# A nanobody against a Sphingobium GCN5-related N-acetyltransferase

## The starting design and how it sits

The target is a GCN5-related N-acetyltransferase family protein from Sphingobium, possibly a single domain of it. All structures and outcomes here are computed rather than measured, so the predicted effects on binding may be mistaken.

Target sequence: MDELQNVRDNEGEGRYELEGEGGTAIATYDRRDGALVFTHTQVPKALEGQGIASRLIAGALADVREKGLKVVPLCGFVAGYLDRHPEDQDLLALDAPG

Starting nanobody: EVQLQASGGGLVQAGGSLRLSCAASGRTDGIMLSAWFRQAPGKEREFVTAIFKSGRSPSYTDSVKGRFTISRDNAKNTVYLEMNSLKPEDTAVYYCATLALLSGSSGSYGPAYRYWGQGTQVTVSS

The two are predicted to dock like this:
Amino acid sequence: MDELQNVRDNEGEGRYELEGEGGTAIATYDRRDGALVFTHTQVPKALEGQGIASRLIAGALADVREKGLKVVPLCGFVAGYLDRHPEDQDLLALDAPG
Amino acid sequence: EVQLQASGGGLVQAGGSLRLSCAASGRTDGIMLSAWFRQAPGKEREFVTAIFKSGRSPSYTDSVKGRFTISRDNAKNTVYLEMNSLKPEDTAVYYCATLALLSGSSGSYGPAYRYWGQGTQVTVSS
Repeated sequence: MDELQNVRDNEGEGRYELEGEGGTAIATYDRRDGALVFTHTQVPKALEGQGIASRLIAGALADVREKGLKVVPLCGFVAGYLDRHPEDQDLLALDAPG
Repeated sequence: EVQLQASGGGLVQAGGSLRLSCAASGRTDGIMLSAWFRQAPGKEREFVTAIFKSGRSPSYTDSVKGRFTISRDNAKNTVYLEMNSLKPEDTAVYYCATLALLSGSSGSYGPAYRYWGQGTQVTVSS
């Protein structure tokens, strides 16, 4: 059980972050009125193969829902995550400026 | 890189049915999802439905659930919207849109791009 890794919203840098033992996975977004436009996901090599990107996006979408926002998935990983997780598809937006 | 052609709109009486098509051409192998939006006079464009590459769990806006069905034909690179039990409030210009990768792989963590088709008019008379 390792609950020390939590997804956080780094608003100053426009990204969600999840720290691991070999670096930090990030999901970068641009803010729009009522939505976050996700443009890039990056996982350090040391953390690859551990499901960290999926946990990062899961935590990010949970935070987006808490804040009453929508998601524009201009990032392949985020779009793929939504495809695999129908419970989060209500957050989908494609018409926000991007 | 992706061109979309929406068709199938028209005038129909309330209670009637229409089938819209969105044919994709160009670099279609990277398409991850397709969606329909609509814009009624004086209103902002709104989400109607989307279908992802997997096809397993289409999503619908509440006002069309049970009446509209999205489907896809991968061999034709075409997405359909079957609209049944049409109501006057369904009157709008309907737009199809896609989200696609340049490289065709979602494992790259790279960017995805939106593409929009021209609209097709649906008019439901009472």

Residues are numbered sequentially along each chain, without an antibody numbering scheme.

The binder's CDR3 lies along target residues P73 to F77. Its G110 and A112 form backbone hydrogen bonds with target G76 and L74, while Y109 reaches target T41, V43 and F77. From CDR1, M32 rests on target G76 and A79. In CDR2, F52 and S54 meet the helical surface around target D83. Binder R114 and framework residues F37 and W116 engage the loop containing target L94 and D95.

Each variant makes substitutions in the binder and is compared with the running best, initially this design.

## CDR1 and CDR3 around target G76

Changing M to D at position 32 scores far below the starting design. Methionine covers target G76 and A79, whereas the aspartate variant has no reliable placement on the target. This small nonpolar patch probably cannot repay the cost of stripping water from a carboxylate.

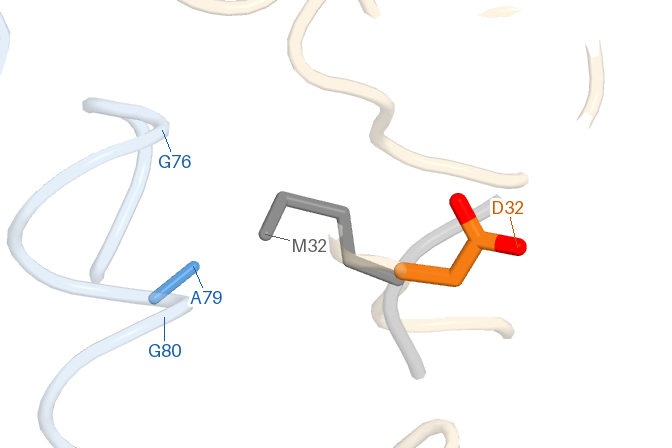
M to D at position 32 beside target G76, A79 and G80, with the old side chain gray, the new one orange and target residues blue. Dashes in these pictures mark polar contacts in a single prediction; the text goes by what most predictions agree on, which may be fewer bonds.

The next variant combines L to I at position 101 with S to P at position 108, and scores above the starting design. Either residue at 101 only grazes target G76. Serine 108 has no persistent contact, but proline makes a backbone hydrogen bond with target F77. Its ring may hold CDR3 in a shape that presents the carbonyl, although the pairing prevents assigning credit. Both substitutions enter the running best.

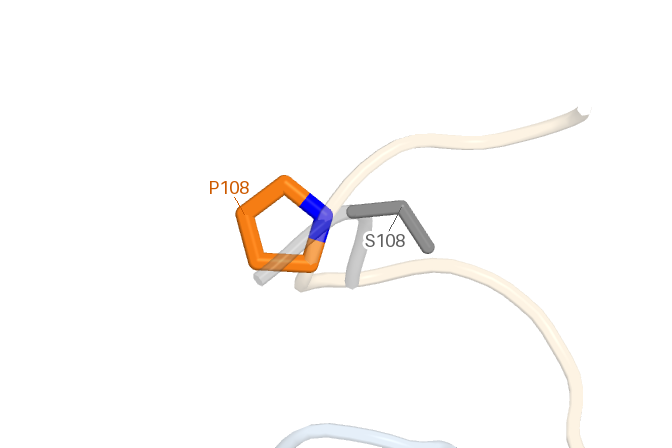
S to P at position 108, with no target residue near enough to draw.

## The CDR2 face and the CDR3 backbone

Together, F to S at position 52 and A to L at position 112 are predicted to be very harmful. F52 spans target L82, D83, Q89 and L92, and A112 fits against target L74 and C75. No dependable pose remains. Serine may leave a hollow, leucine may crowd the neighboring backbones, or both.

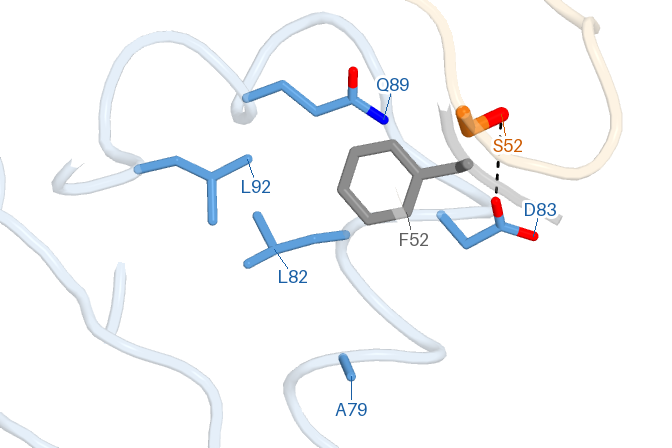
F to S at position 52, with target A79, L82, D83, Q89 and L92.

With K to H at position 53 and Y to W at position 109, the design falls far below the running best. Binder K53 merely brushes target D83. Y109, by contrast, now hydrogen-bonds through its backbone to target H40 and T41 and lies against T41, V43, A53 and F77. The variant cannot be placed confidently. An oversized indole is a plausible cause, though the histidine may contribute.

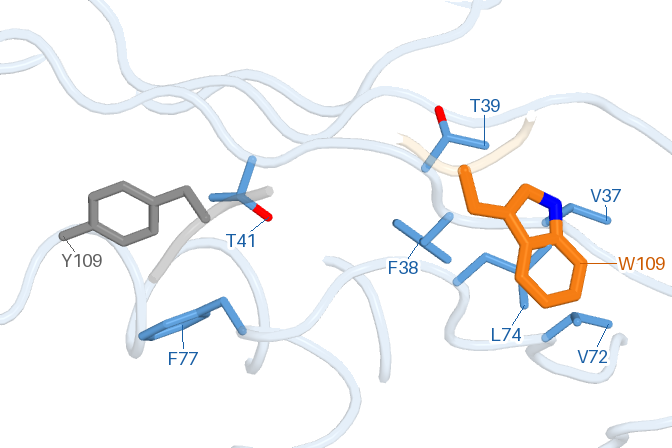
Y to W at position 109, overlaid on the earlier pose near target T39, T41, L74 and F77.

A variant carrying R to G at position 56, L to I at position 99 and I to L at position 101 scores far lower than the running best. Glycine loses the arginine's hydrogen bond to the backbone of target D83. I99 only skims target P73 and L74, where leucine sat against P73, and L101 has no lasting contact. The binder shifts, separating S57 from target P86 and R114 from target L74. This variant alone cannot show which substitution is responsible.

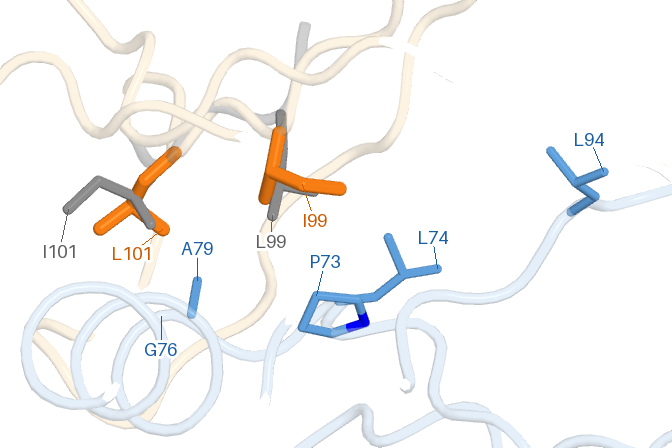
L to I at position 99 and I to L at position 101, near target P73, L74, G76 and L94.

Pairing G to S at position 110 with A to V at position 112 is predicted to be strongly harmful. The original residues bond backbone to backbone with target G76 and L74, and the variant has no trustworthy pose. Such a close approach probably leaves little space for larger side chains.

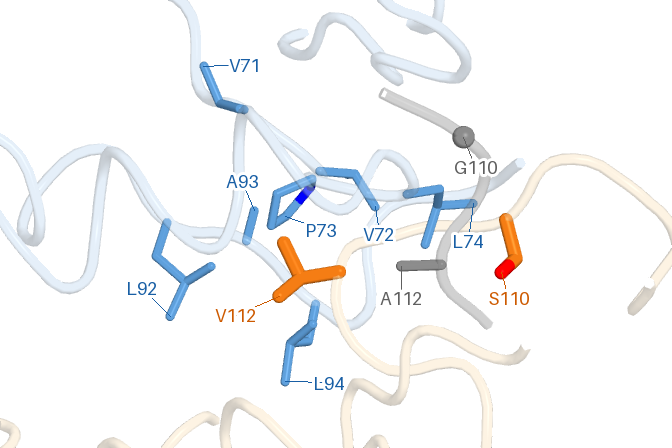
A to V at position 112 and G to S at position 110, overlaid on the earlier pose near target P73, L74 and L94.

Substituting P to R at position 111 and R to Y at position 114 also scores far below the running best. P111 lightly touches target T39 and L74 through G76. R114 lies on target L74 and L94 and hydrogen-bonds to the backbone of L94 and A96. The modelled placement becomes uncertain, perhaps because the loop loses proline's rigidity or cannot accommodate one of the new side chains.

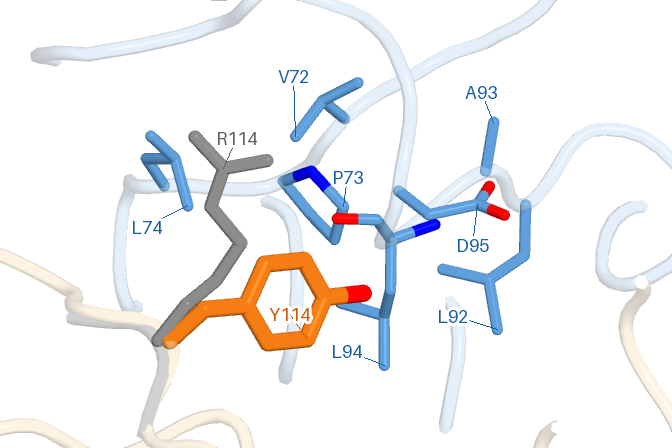
R to Y at position 114, overlaid on the earlier pose near target L74, L94 and D95.

The combination of F to L at position 52, L to F at position 99 and A to G at position 112 lands far below the running best. It alters the contacts with target L82, P73 and C75 at once, and no convincing pose emerges. Staying largely nonpolar is not enough, which suggests that shape or backbone stiffness matters at one or more of these sites.

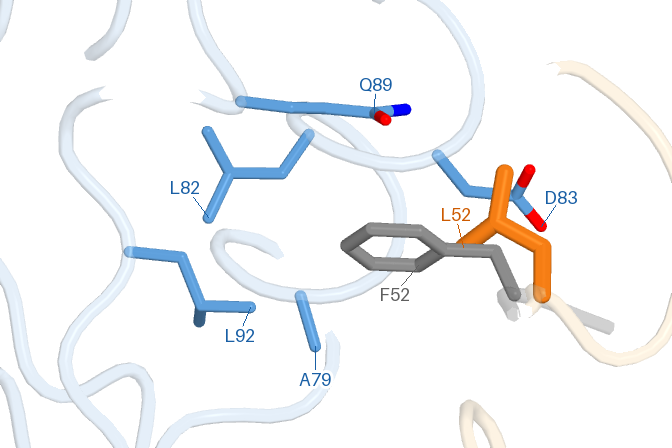
F to L at position 52, overlaid on the earlier pose near target L82, D83, Q89 and L92.

## Contacts at target D83 and P73 to G76

On its own, S to N at position 54 is predicted to be harmful. Serine hydrogen-bonds to target D83 through both backbone and side chain. Asparagine keeps a side-chain bond but loses the backbone one, and binder F52 leaves target L92. The longer residue may hold CDR2 farther from the helix.

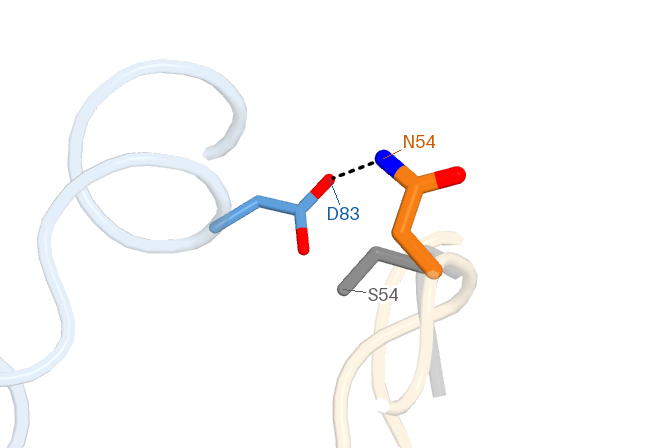
S to N at position 54, with target D83.

Replacing L with A at position 99 scores far below the running best. Leucine rests on target P73, while alanine scarcely reaches L74. The binder moves, with L33 and F37 losing target L94 and S57 losing target P86. Nonpolar bulk here appears to support the wider interface.

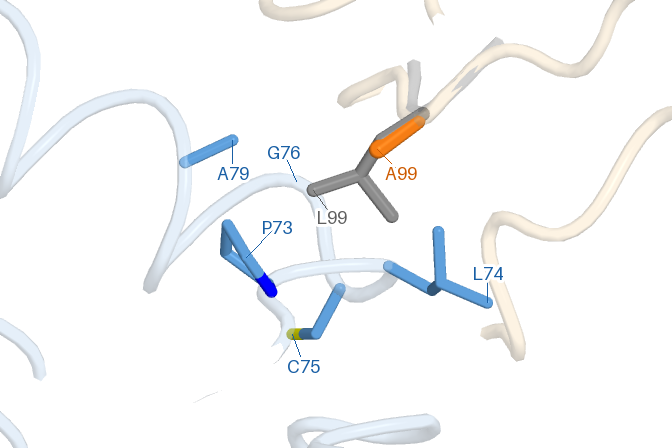
L to A at position 99, with the old binder overlaid on the new pose near target P73, L74 and C75.

Three substitutions, F to Y at position 52, S to D at position 57 and Y to R at position 109, are jointly predicted to be very harmful. The old residues contact the target's L82 patch, P86 and F77 patch, respectively, and the variant finds no reliable pose. Each adds polarity or charge against partly nonpolar surface, so any could be responsible.

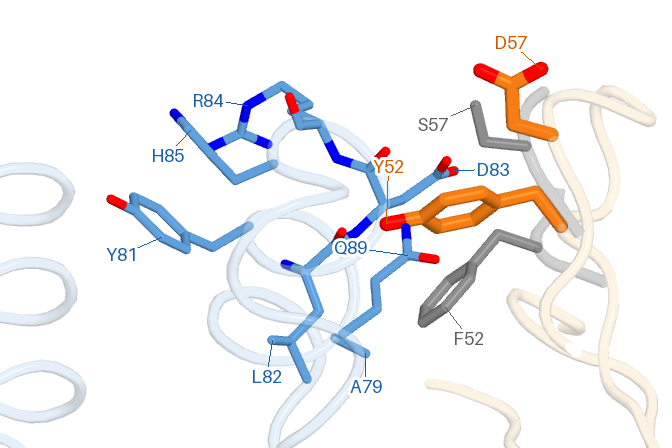
F to Y at position 52 and S to D at position 57, overlaid on the earlier pose near target L82, D83 and Q89.

Changing only G to D at position 110 puts the design far below the running best. The backbone bond to target G76 gives way to one with target R32. Binder F47 gains contact with target L94, but M32 leaves target G76 and R114 loses its bonds to target L94 and A96. The original fit likely depends on glycine's small size or backbone freedom.

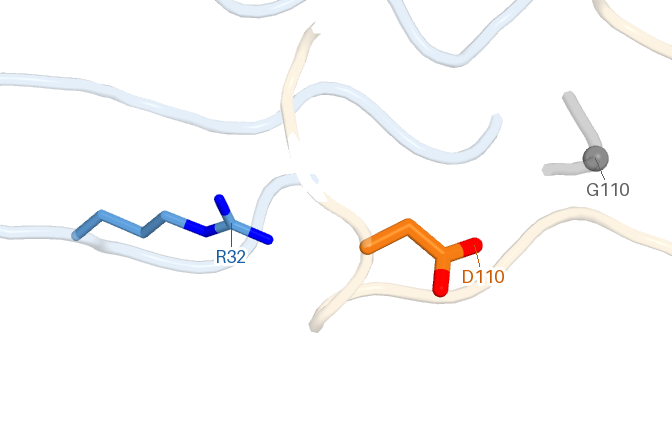
G to D at position 110, with the old binder overlaid on the new pose beside target R32.

Taken alone, L to I at position 99 scores level with the running best and is not carried forward. Its contact moves from target P73 to L94, while binder R114 loses target L74 and its bond to A96. Either branched side chain seems to supply enough bulk. The earlier drop involving I99 therefore probably required the accompanying substitutions at 56 or 101.

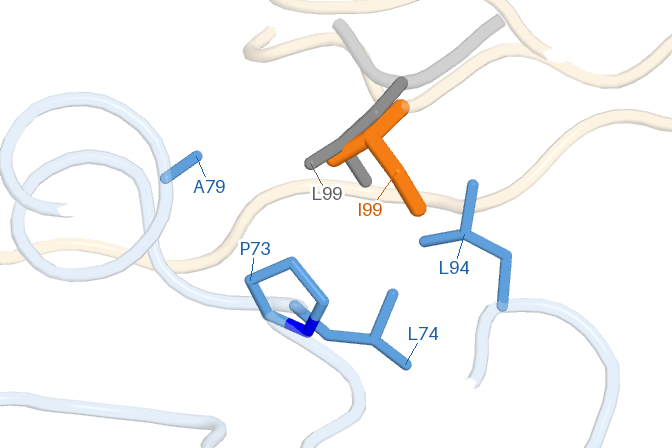
L to I at position 99, with target P73, L74, A79 and L94.

## The target's A79 helix and neighboring loops

M to T at position 32 scores below the running best. Threonine keeps target A79 but loses G76. Binder R56, P58 and I101 gain contacts with target P86, L92 and G76, respectively, while S57 leaves P86 and R114 loses L74 and its bond to L94. As with aspartate, a shorter, more polar side chain seems to suit this patch poorly.

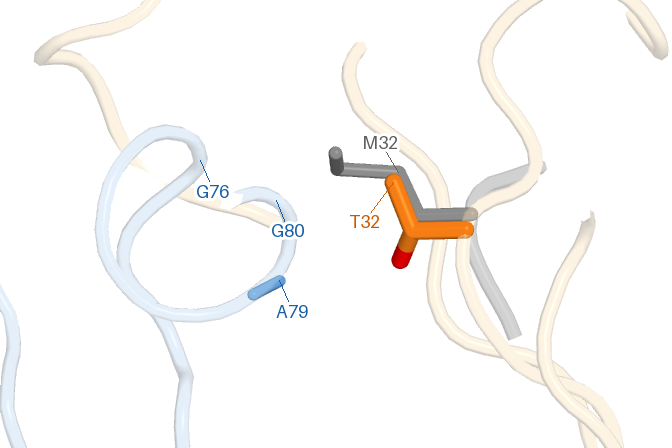
M to T at position 32, with target G76, A79 and G80.

S to I at position 57 is predicted to be helpful and joins the running best. Serine touches target P86, yet isoleucine makes no consistent contact. Instead, binder R56 settles on target P86 and Q89, and P58 on target L92, while R114 loses its bond to target A96. The benefit may be indirect, with the branched residue shaping CDR2 for its neighbors.

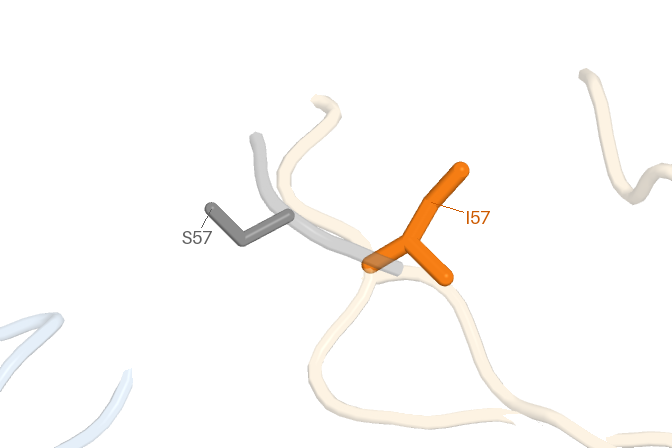
S to I at position 57, with the old binder overlaid on the new pose and no target residue near enough to draw.

A variant with M to L at position 32, I to E at position 101 and R to L at position 114 scores above the running best, and all three are kept. L32 retains a nonpolar contact with target A79, and E101 sits against target G76, which isoleucine only grazed. L114 gives up the arginine's contact with target L74 and just brushes L94. These contacts do not clearly explain the gain, and no substitution can be credited separately.

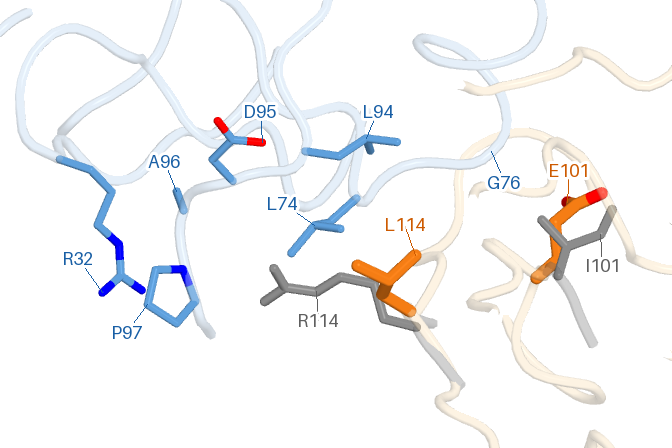
R to L at position 114 and I to E at position 101, near target L74, G76, L94 and D95.

## The resulting complex

That last variant is the overall best. It scores far above the starting design and has a confidently predicted interface, differing from the start at L32, I57, E101, P108 and L114.

Final nanobody: EVQLQASGGGLVQAGGSLRLSCAASGRTDGILLSAWFRQAPGKEREFVTAIFKSGRIPSYTDSVKGRFTISRDNAKNTVYLEMNSLKPEDTAVYYCATLAELSGSSGPYGPAYLYWGQGTQVTVSS

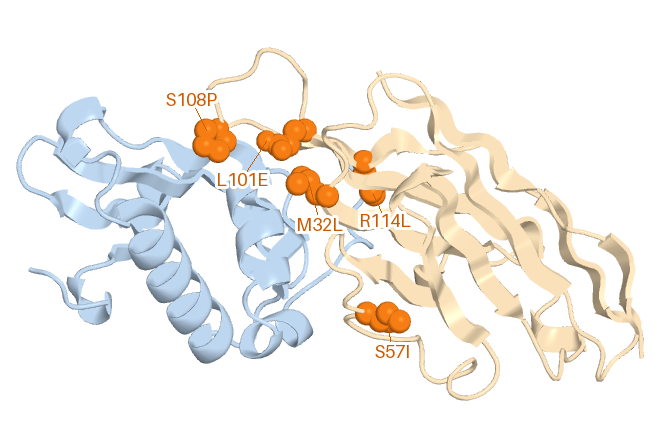
The whole final complex, with the target pale blue, the binder pale orange and side chains that differ from the start as orange spheres.

## What this target wants from a binder

The predictions favor a CDR3 whose backbone pairs with target L74, G76 and F77, through binder A112, G110 and P108, with Y109 reaching the T41 and V43 surface. They favor a sizable aliphatic residue at binder position 99, near target P73, and methionine or leucine at 32, over target A79. In CDR2, the preferred arrangement has F52 on the target's L82 patch, S54 bonding to target D83, and I57 between the contacting R56 and P58. Binder L33 and F37 cover target L94, and arginine at 114 appears dispensable.

Single substitutions argue against aspartate or threonine at 32, asparagine at 54, alanine at 99 and aspartate at 110. Every variant altering F52, Y109, P111 or A112 scores far lower, but always alongside other changes, so the predictions favor keeping those residues without establishing that each is essential.